Fitting a nanobody to a lysine-rich lipoprotein surface

A surface that mixes lysines with exposed hydrophobic side chains asks two things of a binder. The greasy groups need cover from water, while the charged groups beside them must either stay wet or find a polar partner. That was the problem posed by this target, a periplasmic or secreted lipoprotein, at a site made mostly of strands, with a loop and a helix alongside. Every structure and binding outcome here was computed, and none was measured in an experiment.

The target sequence: MPTLYKLVCDEISSKGFEYLKNGKGSHEKWCNKETGKMLLVPHNLKSRHTANGILKDAGIPKKF

The starting nanobody: QLQLVESGGGLVQPGGSLRLSCEASGFTFSDANLYWYRQAPGKQRELVAFIVEEDTTHYADSVKGRFTISRDNAKNTVYLQMNSLRPEDTAIYYCAKGVQTGTGMENYWGKGTPVTVSS

Folding the sequences together gives this model.
Amino acid sequence: MPTLYKLVCDEISSKGFEYLKNGKGSHEKWCNKETGKMLLVPHNLKSRHTANGILKDAGIPKKF
Amino acid sequence: QLQLVESGGGLVQPGGSLRLSCEASGFTFSDANLYWYRQAPGKQRELVAFIVEEDTTHYADSVKGRFTISRDNAKNTVYLQMNSLRPEDTAIYYCAKGVQTGTGMENYWGKGTPVTVSS
Repeated sequence: MPTLYKLVCDEISSKGFEYLKNGKGSHEKWCNKETGKMLLVPHNLKSRHTANGILKDAGIPKKF
Repeated sequence: QLQLVESGGGLVQPGGSLRLSCEASGFTFSDANLYWYRQAPGKQRELVAFIVEEDTTHYADSVKGRFTISRDNAKNTVYLQMNSLRPEDTAIYYCAKGVQTGTGMENYWGKGTPVTVSS
């Protein structure tokens, strides 16, 4: 089974987000370089609420 | 309180140069993601460039090789050096700063500084 982190990263990649660099507090910065939109993705993503929040910020309907 | 104040816009001929400045206050500048966007009449606001920390930069394809974003942390200022300007670069230029909102980032926008490139 893929991790929640992997599933979320695949979903936001489909909207053009790419890993940019590590951020603070065990988070990664992901960026859509066409729009400049940034997302903060936890390395250890275990919460479906957090996962759906990231998807919402990426413009993706809730999936978890 | 968070403030972004742009300056340096104006009227310039094609092939000319301008340097935009954005002076910031009310946040830890050295940690911030800083952006330049522009909006031409009748068009959507579009990304021009960003700088994350000291060394991570990105440019829109339309400005690569002509524009340079930089920051001076001692002056809390981000710059956009615009060279080889074209009429297509005519727009209002906005400085922006990323603000964390839960799991995402939203932009706080400056007032904008107009740039007109006219033959």

Numbering runs sequentially along each chain, with no antibody scheme. Target residues are labelled as such, and all others belong to the nanobody, whose binding loops are CDR1, CDR2 and CDR3. Each step made one or more swaps in the template, meaning the best design up to that point, and was compared with it.

In the first step, the sequence containing N33D was predicted to bind the target more tightly. This CDR1 asparagine had formed a hydrogen bond with target K29, on a strand, and aspartate turned that into a salt bridge. Adding a complementary charge with almost no change in shape probably explained the gain. This variant became the template.

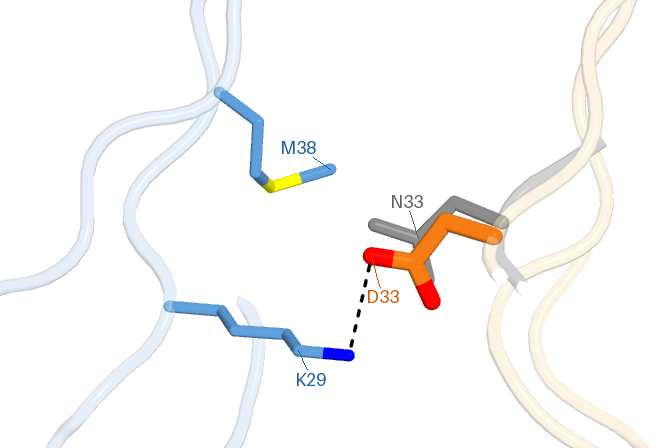
N33D beside target K29 and M38, with the old side chain gray, the new one orange and target residues blue. The close-ups each come from a single predicted structure, whose polar contacts are dashed; the text goes by what most predictions agree on, which may be fewer bonds.

Upon swapping in D33N, Y35V and T56V, the complex was predicted to form less readily. The salt bridge to target K29 reverted to a hydrogen bond, the short V35 hardly reached target G36, and V56 in CDR2 lacked the hydroxyl that had bonded to target K21. M105 in CDR3 also lost its hold on target M38 and L40. Any of these losses could have mattered.

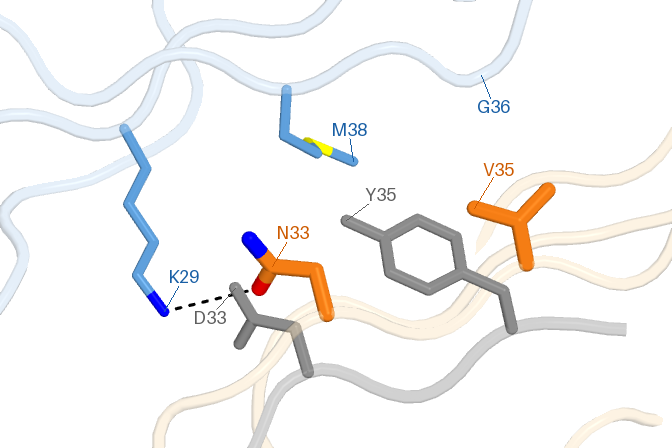
D33N and Y35V with target K29, G36 and M38.

Judged against the template, the variant with D31Y, T56Q and T103H had a far looser modelled hold. Tyrosine gave up the CDR1 salt bridge to target K24, and Q56 only grazed target L20 and K21. H103 lay against target T50 and G53 much as threonine had, so the visible losses were at 31 and 56, though neither was tested alone.

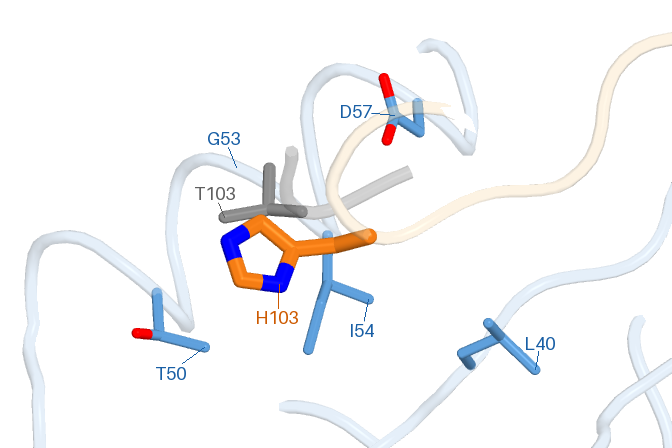
T103H with target L40, T50, G53, I54 and D57.

Once D33N, T103Y and M105F were in the sequence, predicted affinity was higher. Y103 hydrogen-bonded to target T50, rested against target I54 on the helix, and paired its backbone with that of target L40. F105 covered target M38 and L40, as methionine had. Together the CDR3 rings apparently outweighed the lost salt bridge at 33, and all three swaps passed into the template.

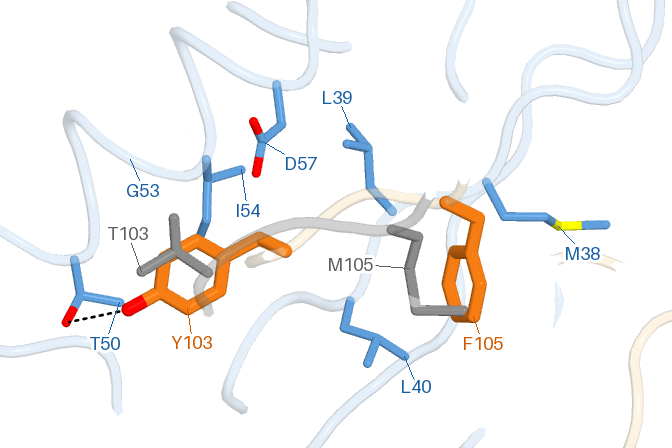
T103Y and M105F with target M38, L40, T50, I54 and D57.

The sequence containing Y35W was predicted to bind more loosely. Tryptophan kept the hydrogen bond to the backbone of target G36 and still touched target M38, but the nanobody's F50 lost contact with that methionine while N33 gained it. The larger ring may have disturbed the packing around it.

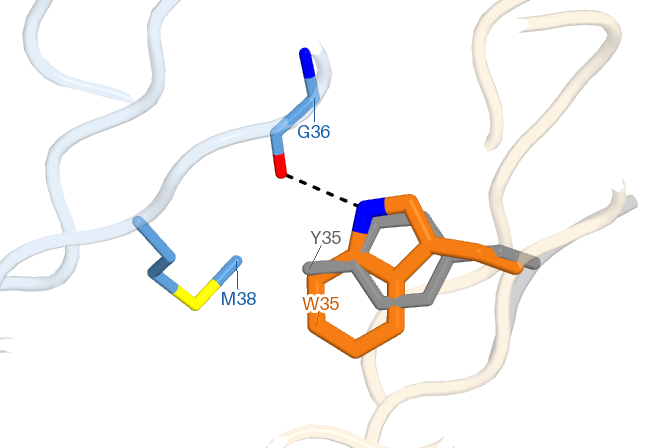
Y35W with target G36 and M38.

With E54D and G104N, the modelled complex formed more readily. E54 in CDR2 had lacked a steady partner, whereas the shorter aspartate made a salt bridge to target K21, which gave up its bonds to D55 and T56. N104 traded glycine's backbone bond to target D57 for a hydrogen bond to target K37, while still lying against the aspartate. Either swap could have supplied the gain, and both joined the template.

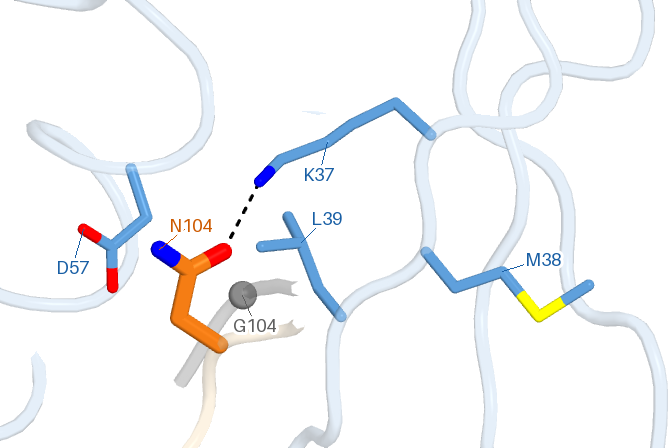
G104N with target K37, M38, L39 and D57.

Against this new template, the Y35L variant's predicted hold was neither firmer nor looser. Leucine stayed against target G36 but lost the hydrogen bond there and the contact with target M38. That suggested the tyrosine hydroxyl was dispensable when a suitably sized hydrophobic group filled the space. The template kept Y35.

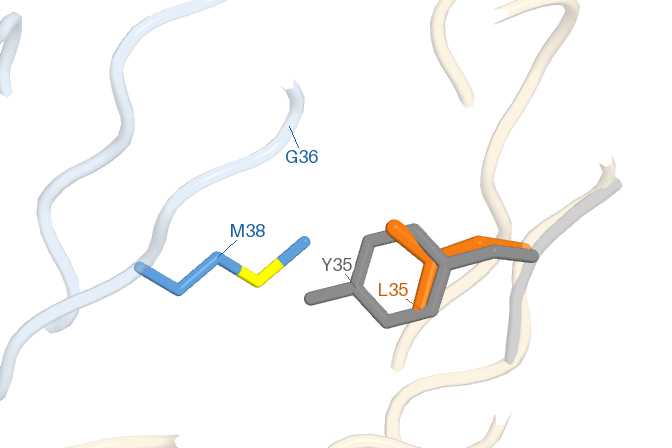
Y35L with target G36 and M38.

Once Y35E, Y103A and F105Y were in place, expected affinity was far lower. The variant could not be placed on the target with any confidence, so there were no new contacts to interpret. On chemical grounds, removing one ring from a hydrophobic patch while adding a charge and a hydroxyl nearby could have been costly.

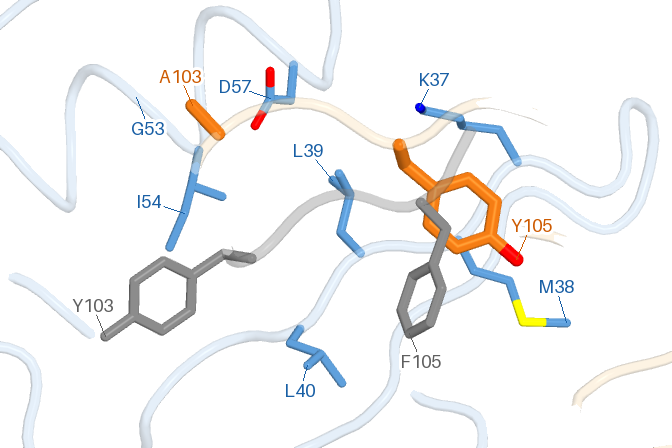
Y103A and F105Y laid onto the earlier design's pose, with target K37, M38, L39, L40 and I54.

The sequence containing T56I was predicted to bind with unchanged tightness. Isoleucine kept threonine's contact with target L20 and also reached target K21, while D54 stopped leaning on that lysine. The exchange may simply have balanced out, and T56 stayed.

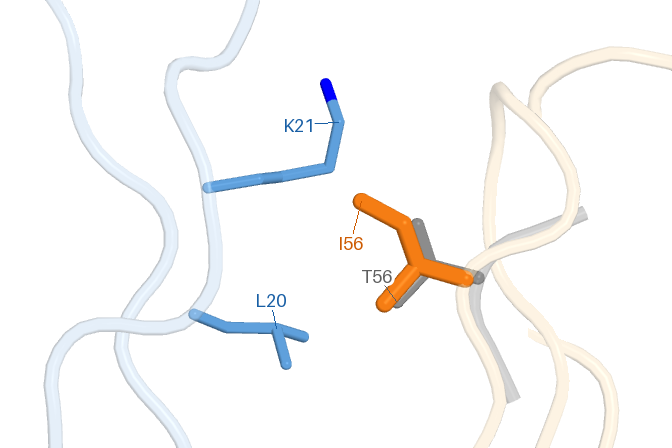
T56I with target L20 and K21.

Upon the Y103I swap, the complex was predicted to form far less readily. In the template, tyrosine spread across target H27, L40, P42, T50 and I54, linking strands to helix. Isoleucine preserved the backbone hydrogen bond to target L40 but nestled only against target G53 and I54. Hydrophobicity alone seemed insufficient without the reach of the ring.

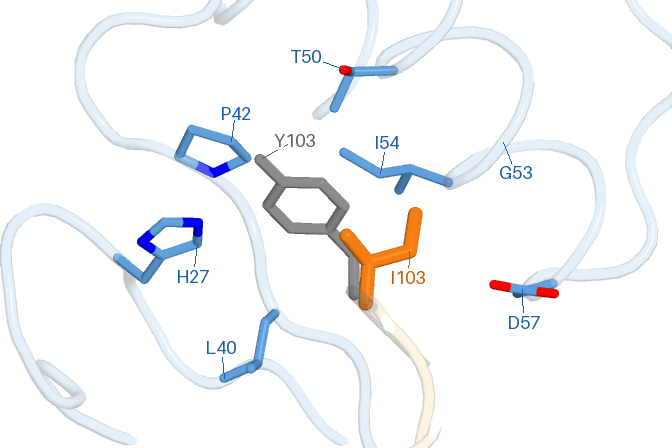
Y103I with target H27, L40, P42, T50, G53 and I54.

Compared with the template, the variant carrying D54E, G102P and F105W had a much looser computed hold. E54 lost the salt bridge to target K21, although D55 and T56 regained their bonds to it. Proline only brushed the target helix, and W105 shifted from target L39 and L40 toward target G36. Q100 also left target L40, so a displaced CDR3 may have contributed.

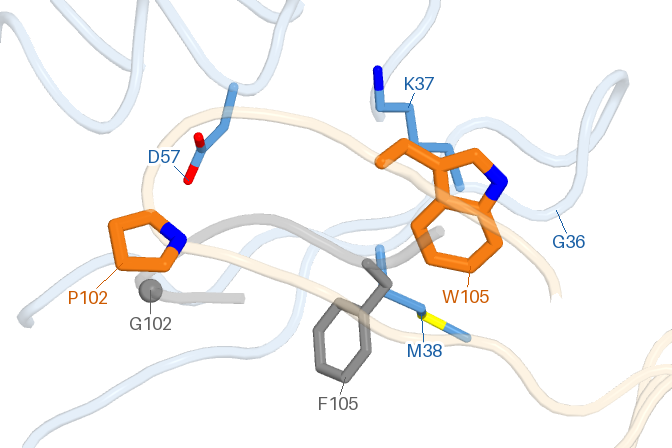
F105W and G102P with target G36, K37, M38 and D57, the old binder laid onto the new pose.

With F50R and N104V in the sequence, predicted affinity was far lower. F50 in CDR2 had covered target L20, C31 and M38, and arginine retained only the cysteine. V104 touched target K37, L39 and D57 but could not replace asparagine's hydrogen bond. Each swap plausibly mismatched its surroundings, placing charge on a greasy patch or grease between charges.

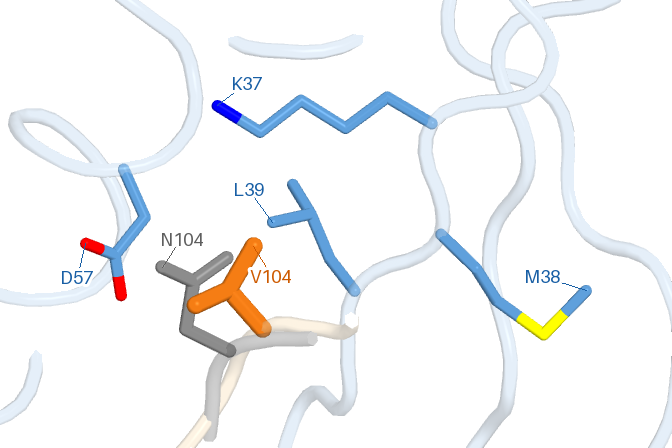
N104V with target K37, M38, L39 and D57.

The sequence containing V52K and D54Y was expected to bind more loosely. Valine had sat against target L20 and M38, whereas lysine made only glancing contacts, and Y54 found nothing to replace the salt bridge to target K21. The CDR1 links to target K24 and K29 disappeared too. A more positive CDR2 was probably a poor match for so many lysines.

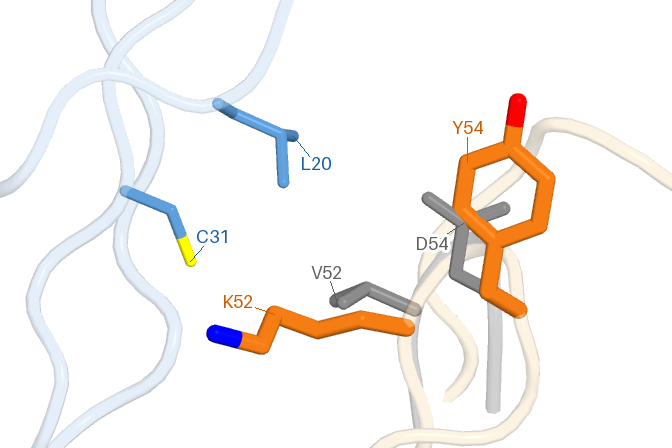
V52K and D54Y with target L20 and C31, the old binder laid onto the new pose.

After N33Y and N104H, the modelled complex formed far less readily. Y33 touched target L20, K29 and M38 but lost the hydrogen bond to the lysine, while F50 and V52 each lost a hydrophobic contact. H104 bonded to target D57 in place of target K37. The larger rings may have crowded positions that suited compact polar groups.

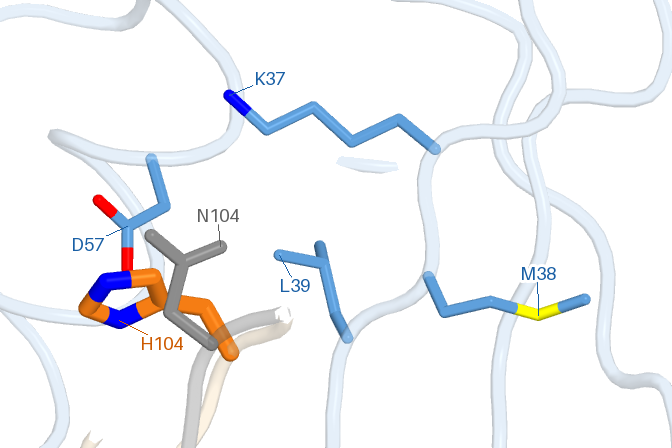
N104H with target K37, M38, L39 and D57.

Judged against the template, the variant with Q100V and G102T had a far looser predicted hold. Valine scarcely reached target L40, where glutamine had rested, and T102 found no lasting partner. Y103 also lost its packing against target H27 and L40, suggesting that these branched side chains had unsettled the loop that presented it.

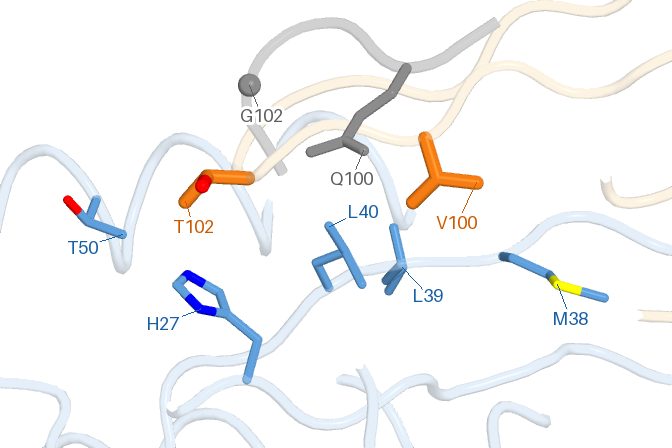
Q100V and G102T with target H27, M38, L39, L40 and T50.

Once G102W was in the sequence, computed affinity was much lower. Glycine had only skimmed target L40, and tryptophan added just faint contacts with target T50 and G53. The contacts did not explain so large a drop. One possibility was that CDR3 needed glycine's small size or backbone freedom here.

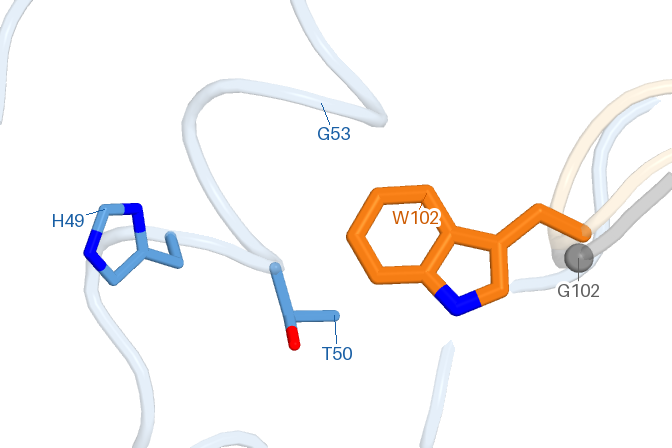
G102W with target H49, T50 and G53.

The sequence containing N33D and Y35N was predicted to bind more loosely. D33 restored the salt bridge to target K29, but N35 made no steady contact, and positions 33, 35 and 52 all let go of target M38. Since N33D alone had helped an earlier template, the loss of tyrosine was the likelier cause, though this step did not isolate it.

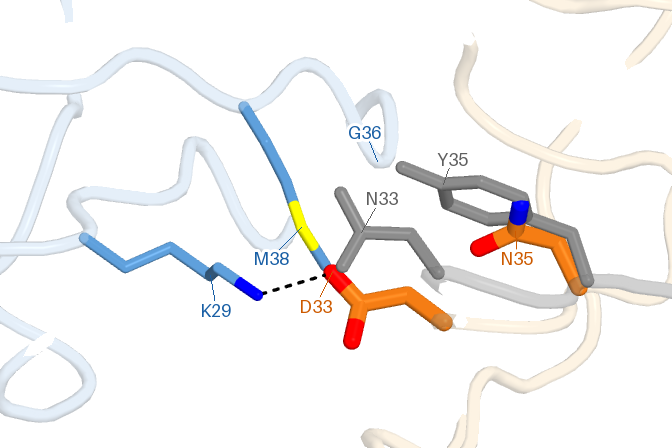
N33D and Y35N with target K29, G36 and M38.

Upon introducing E53Q and F105W, the complex was expected to form far less readily. E53 in CDR2 had made salt bridges to target K21 and K29, which neutral glutamine replaced with hydrogen bonds. W105 kept phenylalanine's contacts and also reached target K29. The lost charge was a plausible cause, but tryptophan's bulk could not be excluded.

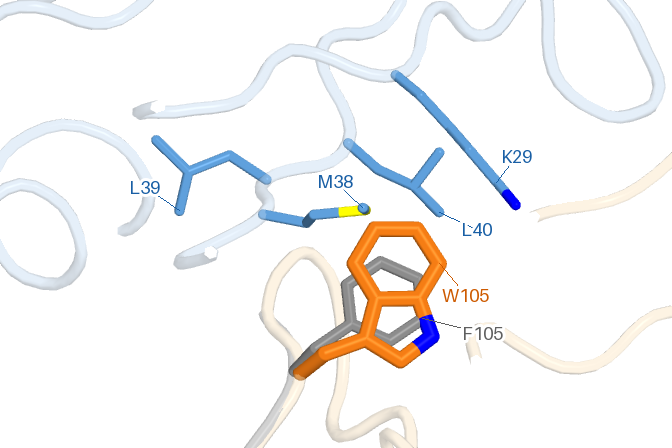
F105W with target K29, M38, L39 and L40.

Set against the template, the Q100Y variant's modelled hold was far looser. Tyrosine added target M38 to the existing contact with target L40. However, Y103 lost its backbone pairing with target L40, and N104 its hydrogen bond to target K37. The extra packing seemed to come at the expense of the loop's alignment along the strand.

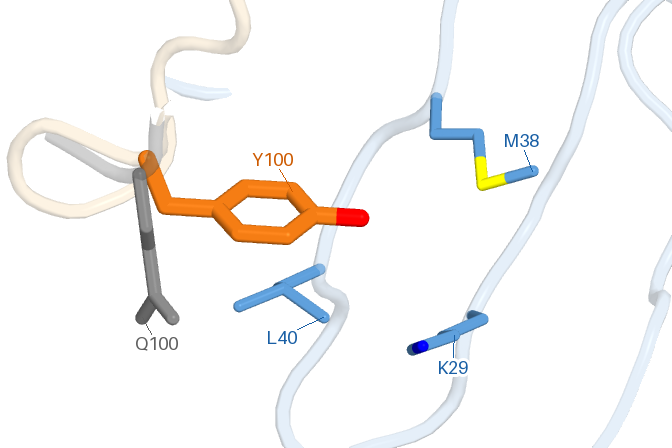
Q100Y with target K29, M38 and L40.

The best design overall was the template made in the sixth step. It differed from the start by E54D, T103Y, G104N and M105F, and was predicted to bind far better, with a confidently modelled interface.

Its sequence: QLQLVESGGGLVQPGGSLRLSCEASGFTFSDANLYWYRQAPGKQRELVAFIVEDDTTHYADSVKGRFTISRDNAKNTVYLQMNSLRPEDTAIYYCAKGVQTGYNFENYWGKGTPVTVSS

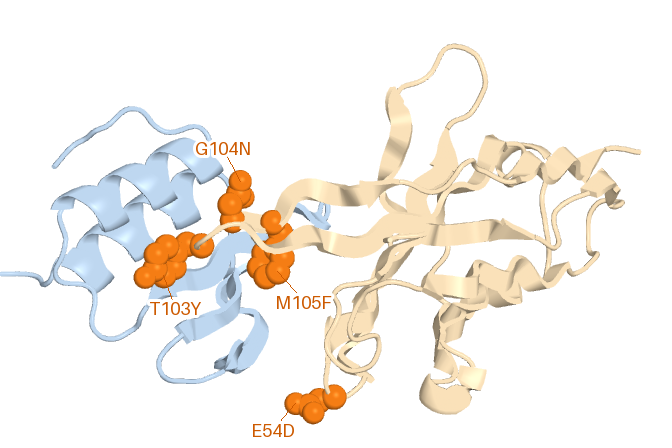
The whole final complex, with the target pale blue, the binder pale orange and the side chains that differ from the start as orange spheres.

The predictions favored a binder that covered the target's hydrophobic strands and met the surrounding lysines with acids. In CDR3, that meant a broad tyrosine at 103 spanning strands and helix, phenylalanine at 105 over target M38, L39 and L40, and a compact hydrogen-bonding residue at 104. Glycine at 102 and glutamine at 100 appeared to keep that loop seated. F50 and V52 supplied hydrophobic cover for target L20 and M38, while position 35 accepted tyrosine or leucine and position 56 threonine or isoleucine. Around this core, D31, E53 and D54 paired with target K24, K29 and K21, supported by a small polar or acidic residue at 33.

Single swaps argued most clearly against replacing the ring at 103 with isoleucine, or adding bulk at 35, 100 or 102. Combined swaps also cautioned, less directly, against removing the acids, putting positive charge at 50 or 52, and using tryptophan at 105. Extra contact was no guarantee of better predicted binding, especially when neighboring residues lost their own grip on the target.